The target is a bacterial KTSC domain-containing protein. Its site combines a loop near the N-terminus with part of a helix and the loop just beyond it.

Target sequence: MRRVPVESSVIRDVGYDAAKSVLEIGFRNGGVYRYHLVPARVHRELMAAESPGRYLNQEIKPRFPGQEVE

Starting binder, a nanobody: QVQLVESGGGSVQAGGSLRLSCAASGSTSDINVAGWFRQAPGKEREGVAALIMVVDIKYYANSVKGRFTVSLDNAKNTVYLQMNSLKPEDTALYYCAAGLTVSKNLLKPEKYDYWGQGTQVTVSA

Every structure and binding outcome here is computed, and none is measured. Residues are numbered sequentially along each chain, without an antibody scheme.

At the start, the binder's CDR1 and CDR3 loops meet the target's N-terminal loop, while CDR2 lies against the helix. All mutations are in the binder. Each trial modifies the reference, the best design so far, and only an improvement replaces it.

Does D30S+N32D compromise binding? In CDR1, Asp30 grazes target Arg2, while Asn32 hydrogen-bonds to that arginine and rests against target Val4.

Prediction: Yes, severely. No reliable pose emerges, so new contacts cannot be read. Exchanging the amide of Asn32 for a charge beside a hydrophobic valine may be costly.

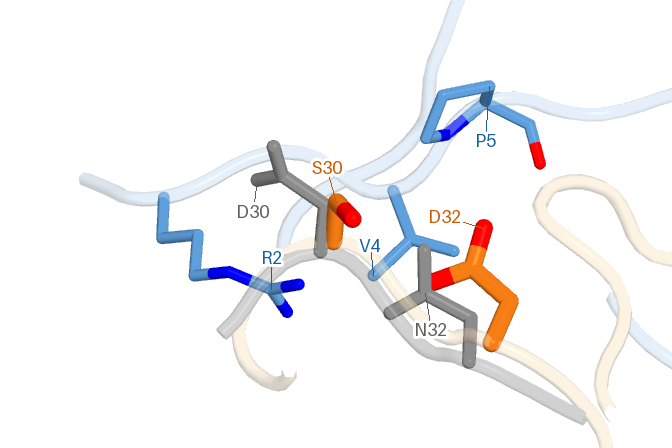
D30S+N32D overlaid on the reference pose near target Arg2, Val4 and Pro5, with old side chains gray, new ones orange and target residues blue. Dashes in these pictures mark polar contacts in a single prediction; some don't hold up in repeat predictions, and the text doesn't count them.

Does D30G+K104R bind more tightly or more loosely than the reference? Asp30 brushes target Arg2, and Lys104 in CDR3 forms a salt bridge with target Glu50.

Prediction: Neither; it binds about as well. Arg104 lies against Glu50 without the bridge, and binder Ile57 gains contact with target Ala48. That salt bridge seems dispensable.

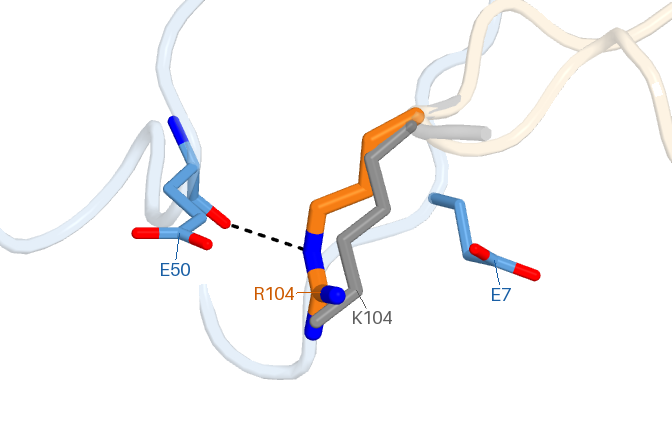
K104R with target Glu7 and Glu50.

Would ordering S29T+V55T give me a better binder? Ser29 in CDR1 has a backbone hydrogen bond with target Arg2, and Val55 in CDR2 nestles against target His43, Arg44 and Met47.

Prediction: No, a worse one. Thr29 keeps the bond, but Thr55 loses His43. Threonine resembles valine in shape, so its polar hydroxyl may be what suits this patch poorly.

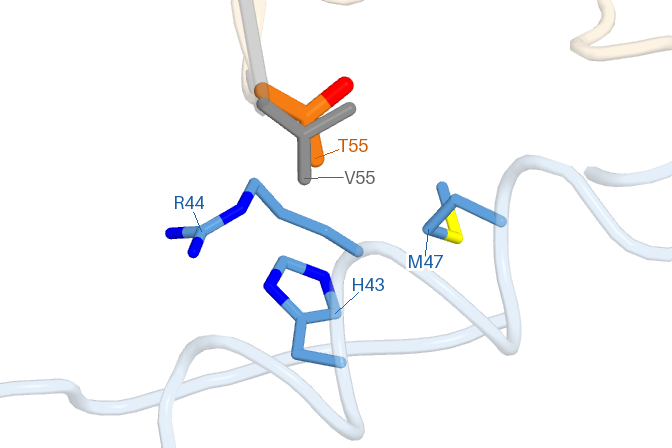
V55T with target His43, Arg44 and Met47.

Does S103A+D113N weaken binding? In CDR3, Ser103 sits against target Glu7, while Asp113 has no lasting target contact.

Prediction: No, it strengthens it, and both mutations carry forward. Ala103 still meets Glu7, and Asn113 stays off the interface. The contacts neither explain the gain nor show which mutation supplies it.

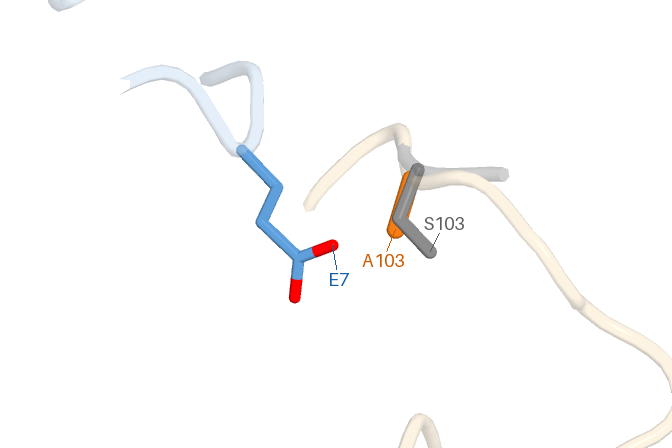
S103A with target Glu7.

Is binding tighter or looser with V102Q+A103S? Val102 in CDR3 pairs its backbone with target Pro5 and Glu7 and contacts target Val6 and Met47. Ala103 adjoins Glu7.

Prediction: Much looser. The pairing survives, and new hydrogen bonds join Gln102 to the Met47 backbone and Ser103 to Glu7. These may not repay the cost of stripping water from a glutamine in hydrophobic surroundings.

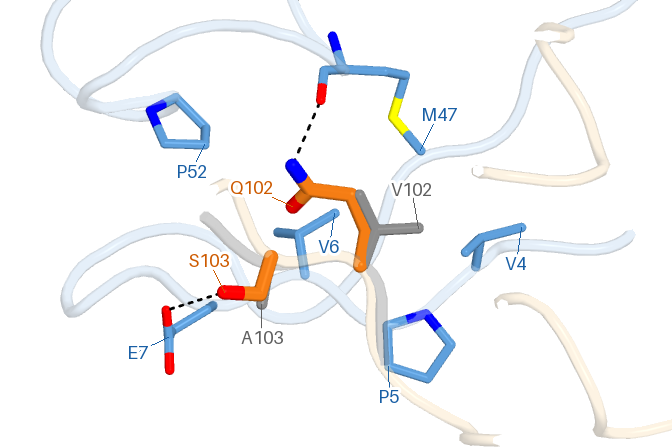
V102Q+A103S with target Val4, Pro5, Val6, Glu7 and Met47.

Would T101N make a better binder? Thr101 in CDR3 lies along target Pro5, Val6 and Glu7.

Prediction: No, a worse one. Asn101 only skims Pro5, suggesting that its longer, more polar side chain cannot settle against this loop.

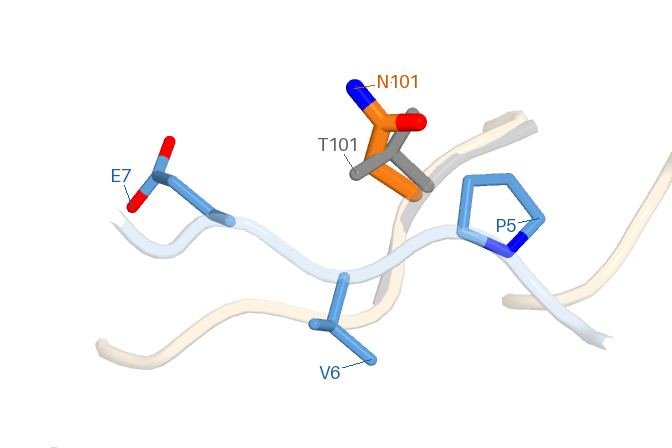
T101N with target Pro5, Val6 and Glu7.

Does Y59W+K104G compromise binding? Tyr59 in CDR2 just reaches target Ala48, and Lys104 now only brushes target Glu7 and Glu50.

Prediction: Yes, greatly, and the binder cannot be placed with confidence. Such faint contacts hardly explain this, though tryptophan's bulk or glycine's flexibility might disturb the loops.

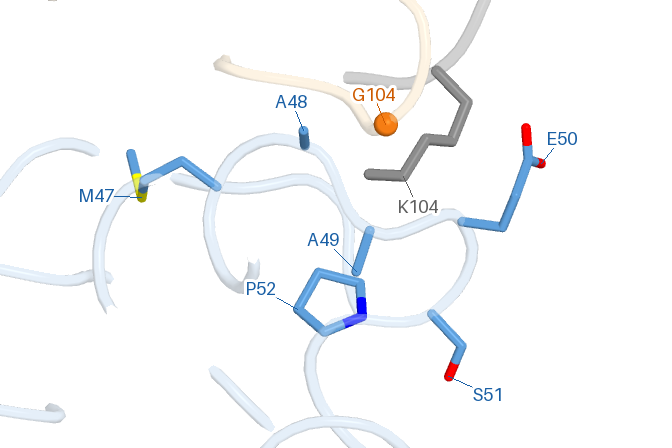
K104G with the target stretch from Met47 to Pro52.

Does Y59D bind more tightly or more loosely? Tyr59 has only its glancing contact with target Ala48.

Prediction: More loosely. Asp59 makes no persistent target contact. The aromatic ring may support the binder's own surface, or a negative charge may be unwelcome here.

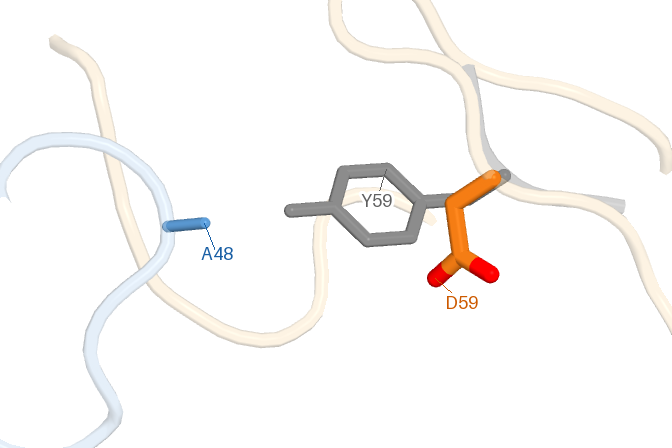
Y59D with target Ala48.

Would ordering M53I improve on the reference? Met53 sits in CDR2 without consistently touching the target.

Prediction: Yes, it gives a better binder, which becomes the reference. Ile53 also stays off the target, so contacts offer no explanation. Its branched side chain might steady the loop.

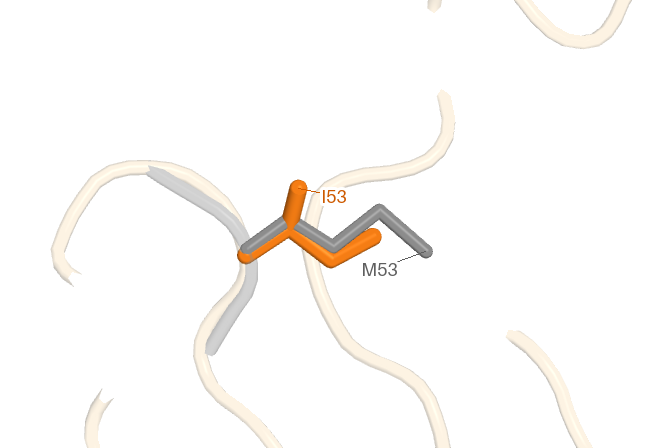
M53I, with no target residue near enough to draw.

Does L100V impair binding? Leu100 in CDR3 lightly touches target Pro5.

Prediction: No, binding is about the same, and Leu100 stays. Val100 touches Pro5 just as lightly, so the extra length apparently adds little.

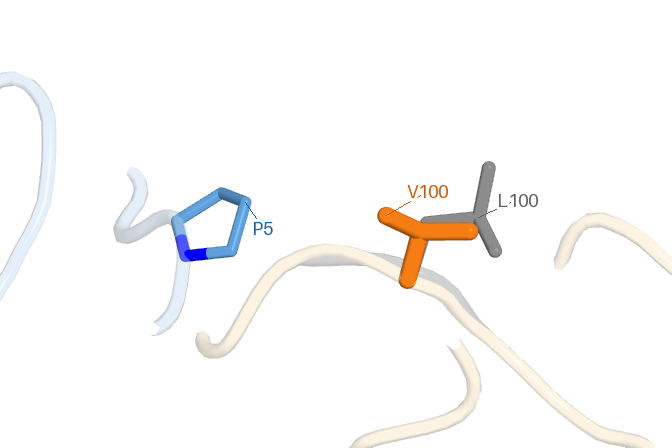
L100V with target Pro5.

Is N32T+V55L a tighter or a looser binder? Asn32 engages target Arg2 and Val4, while Val55 fits against target His43, Arg44 and Met47.

Prediction: Far looser, with no dependable pose. Threonine may be too short to reach Arg2, and leucine may crowd the helix; either or both could be responsible.

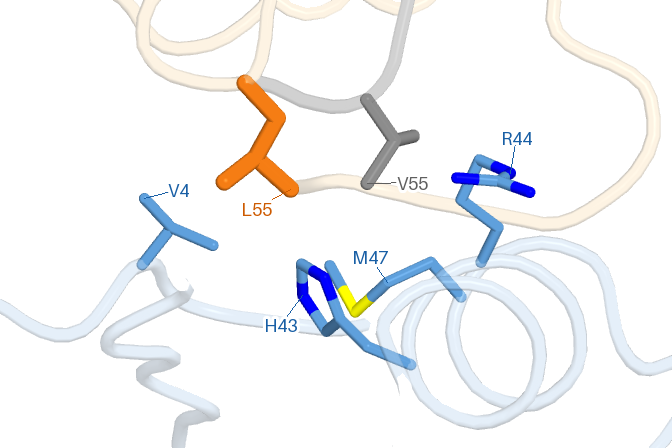
V55L with target Val4, His43, Arg44 and Met47.

Would T101A give me a better binder? Thr101 spans target Pro5, Val6 and Glu7.

Prediction: No, an equivalent one, so Thr101 remains. Ala101 loses Val6 and Glu7 but stays snug against Pro5, as asparagine does not. The proline contact therefore seems to matter most.

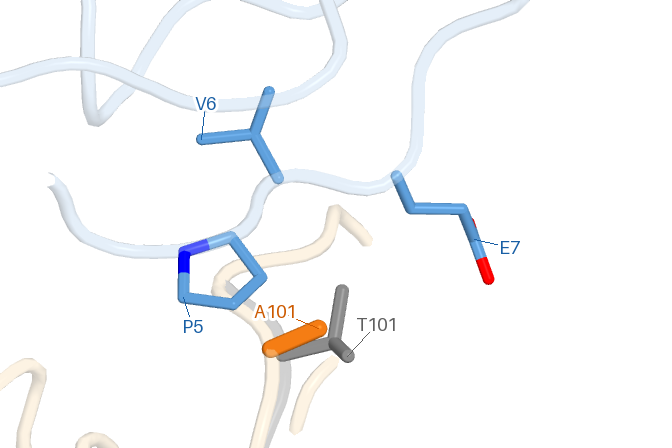
T101A with target Pro5, Val6 and Glu7.

Does L100N+A103P compromise binding? Leu100 grazes target Pro5, and Ala103 rests on target Glu7.

Prediction: Yes, it does. Asn100 meets Pro5 more fully, binder Ile52 reaches target Met47, and binder Lys104 gains packing and a backbone hydrogen bond with Glu7. However, Pro103 scarcely meets Glu7 and binder Val102 loses Met47, perhaps because proline reshapes CDR3.

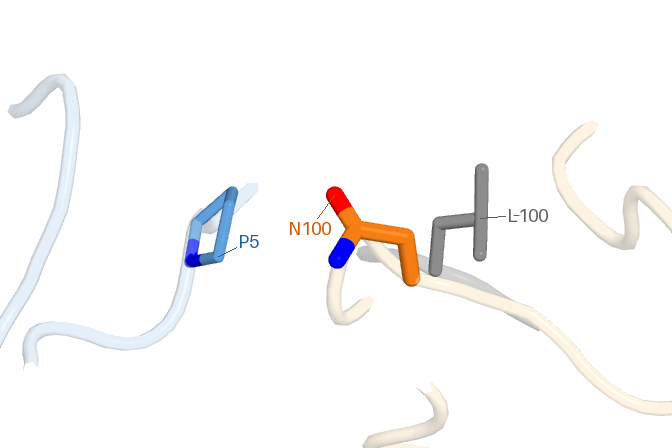
L100N with target Pro5.

Does I57Q+T101G tighten or loosen binding? Ile57 in CDR2 leans on target Arg44, and Thr101 on target Pro5, Val6 and Glu7.

Prediction: It loosens it sharply. Gln57 trades Arg44 for target Ala48, and Gly101 hardly reaches Pro5. Losing packing on both parts of the site probably adds up.

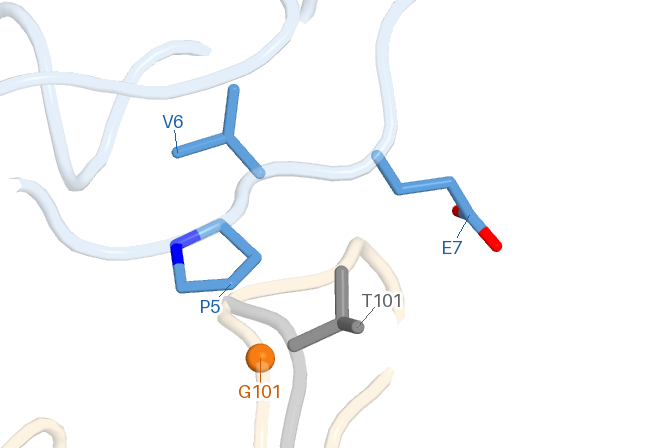
T101G with target Pro5, Val6 and Glu7.

Would ordering D30S+I57V get me a better binder? Asp30 skims target Arg2, and Ile57 lies against target Arg44.

Prediction: Yes, a better one, and both mutations carry forward. Ser30 and Val57 keep the same contacts, leaving the gain unexplained. Since Ser30 is tolerated here, N32D looks the likelier culprit in the first trial.

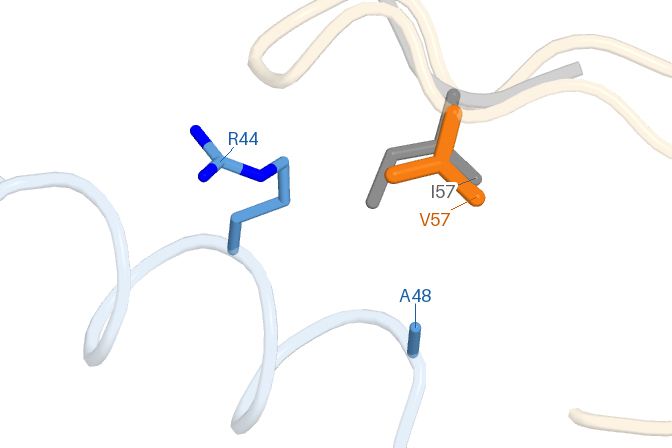
I57V with target Arg44 and Ala48.

Does S30T+N32G weaken binding? Ser30 brushes target Arg2, while Asn32 hydrogen-bonds to it and contacts target Val4.

Prediction: Yes, binding is weaker. Thr30 drifts from the target, and Gly32 loses the bond and most of the Val4 contact, a plausible cause. Binder Val54 also loses target His43, although binder Val102 gains target Val6.

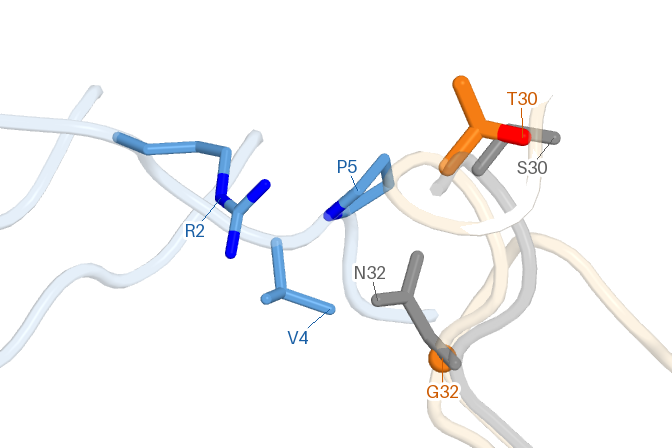
S30T+N32G with target Arg2, Val4 and Pro5.

Does S30L+V102I bind more tightly or more loosely? Ser30 just reaches target Arg2. Val102 pairs with the backbone of target Pro5 and Glu7 and touches target Met47.

Prediction: Much more loosely. Leu30 still grazes Arg2, and Ile102 keeps valine's contacts while adding target Val4 and Val6. The contacts do not explain the drop, though crowding at 102 or an exposed leucine at 30 might.

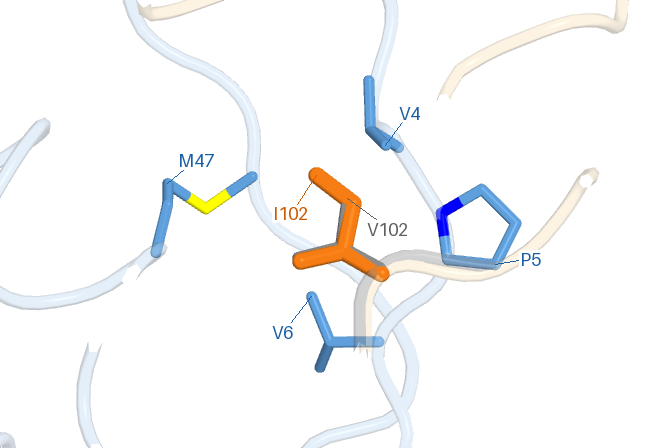
V102I with target Val4, Pro5, Val6 and Met47.

Would K111H make a better binder? Lys111 in CDR3 forms a salt bridge with target Glu7.

Prediction: No, a worse one. His111 only brushes Glu7. Shorter and mostly uncharged at neutral pH, histidine probably cannot replace lysine in the ion pair.

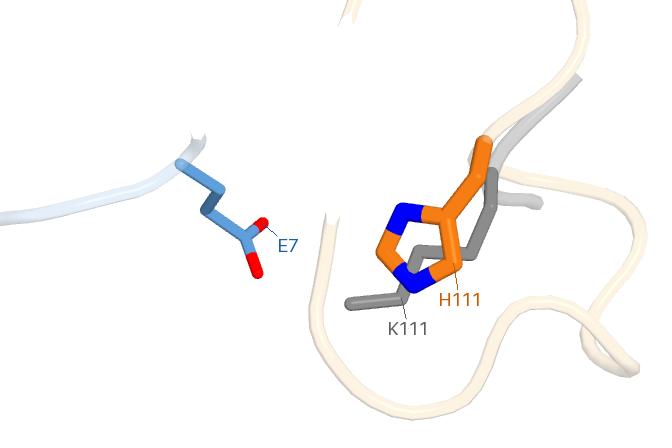
K111H with target Glu7.

Does V57A+A103K compromise binding? Val57 rests against target Arg44, and Ala103 against target Glu7.

Prediction: Yes, binding suffers. Lys103 meets Glu7 without forming a salt bridge, and Ala57 nearly loses Arg44. New backbone hydrogen bonds between binder Val55 and Asp56 and that arginine apparently do not compensate.

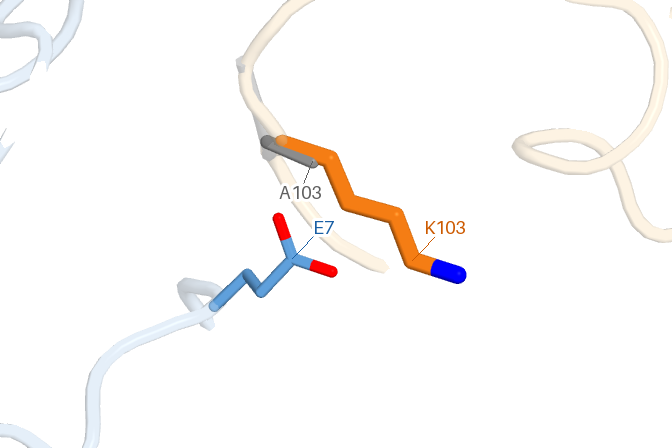
A103K with target Glu7.

Which design comes out best? It carries D30S+M53I+I57V+S103A+D113N and is predicted to be a far better binder than the start, with a confidently modelled interface.

Final sequence: QVQLVESGGGSVQAGGSLRLSCAASGSTSSINVAGWFRQAPGKEREGVAALIIVVDVKYYANSVKGRFTVSLDNAKNTVYLQMNSLKPEDTALYYCAAGLTVAKNLLKPEKYNYWGQGTQVTVSA

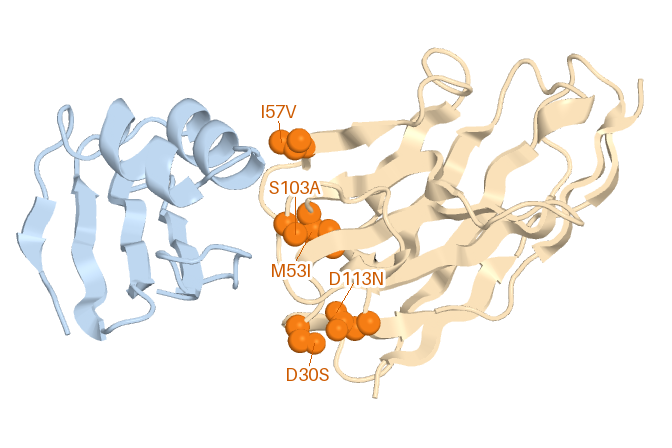
The final complex, with the target pale blue, the binder pale orange and side chains that differ from the start as orange spheres.

What does this target want from a binder? Along its N-terminal loop, the predictions favor binder Val102 pairing with the backbone of target Pro5 and Glu7 while reaching target Met47. They also favor threonine or alanine at binder position 101 against Pro5, binder Lys111 opposite Glu7, and binder Asn32 beside target Arg2 and Val4. On the helix, they favor compact hydrophobic side chains, with valine at binder positions 55 and 57. Isoleucine at binder position 53 is the only mutation predicted to help on its own.

The predictions disfavor losing binder Tyr59 or the Lys111 salt bridge, and placing asparagine at 101. With less certainty, since those mutations come in pairs, they also disfavor replacing Asn32 or putting larger or polar side chains at 55 and 102. Overall, they favor a close fit over simply adding contacts.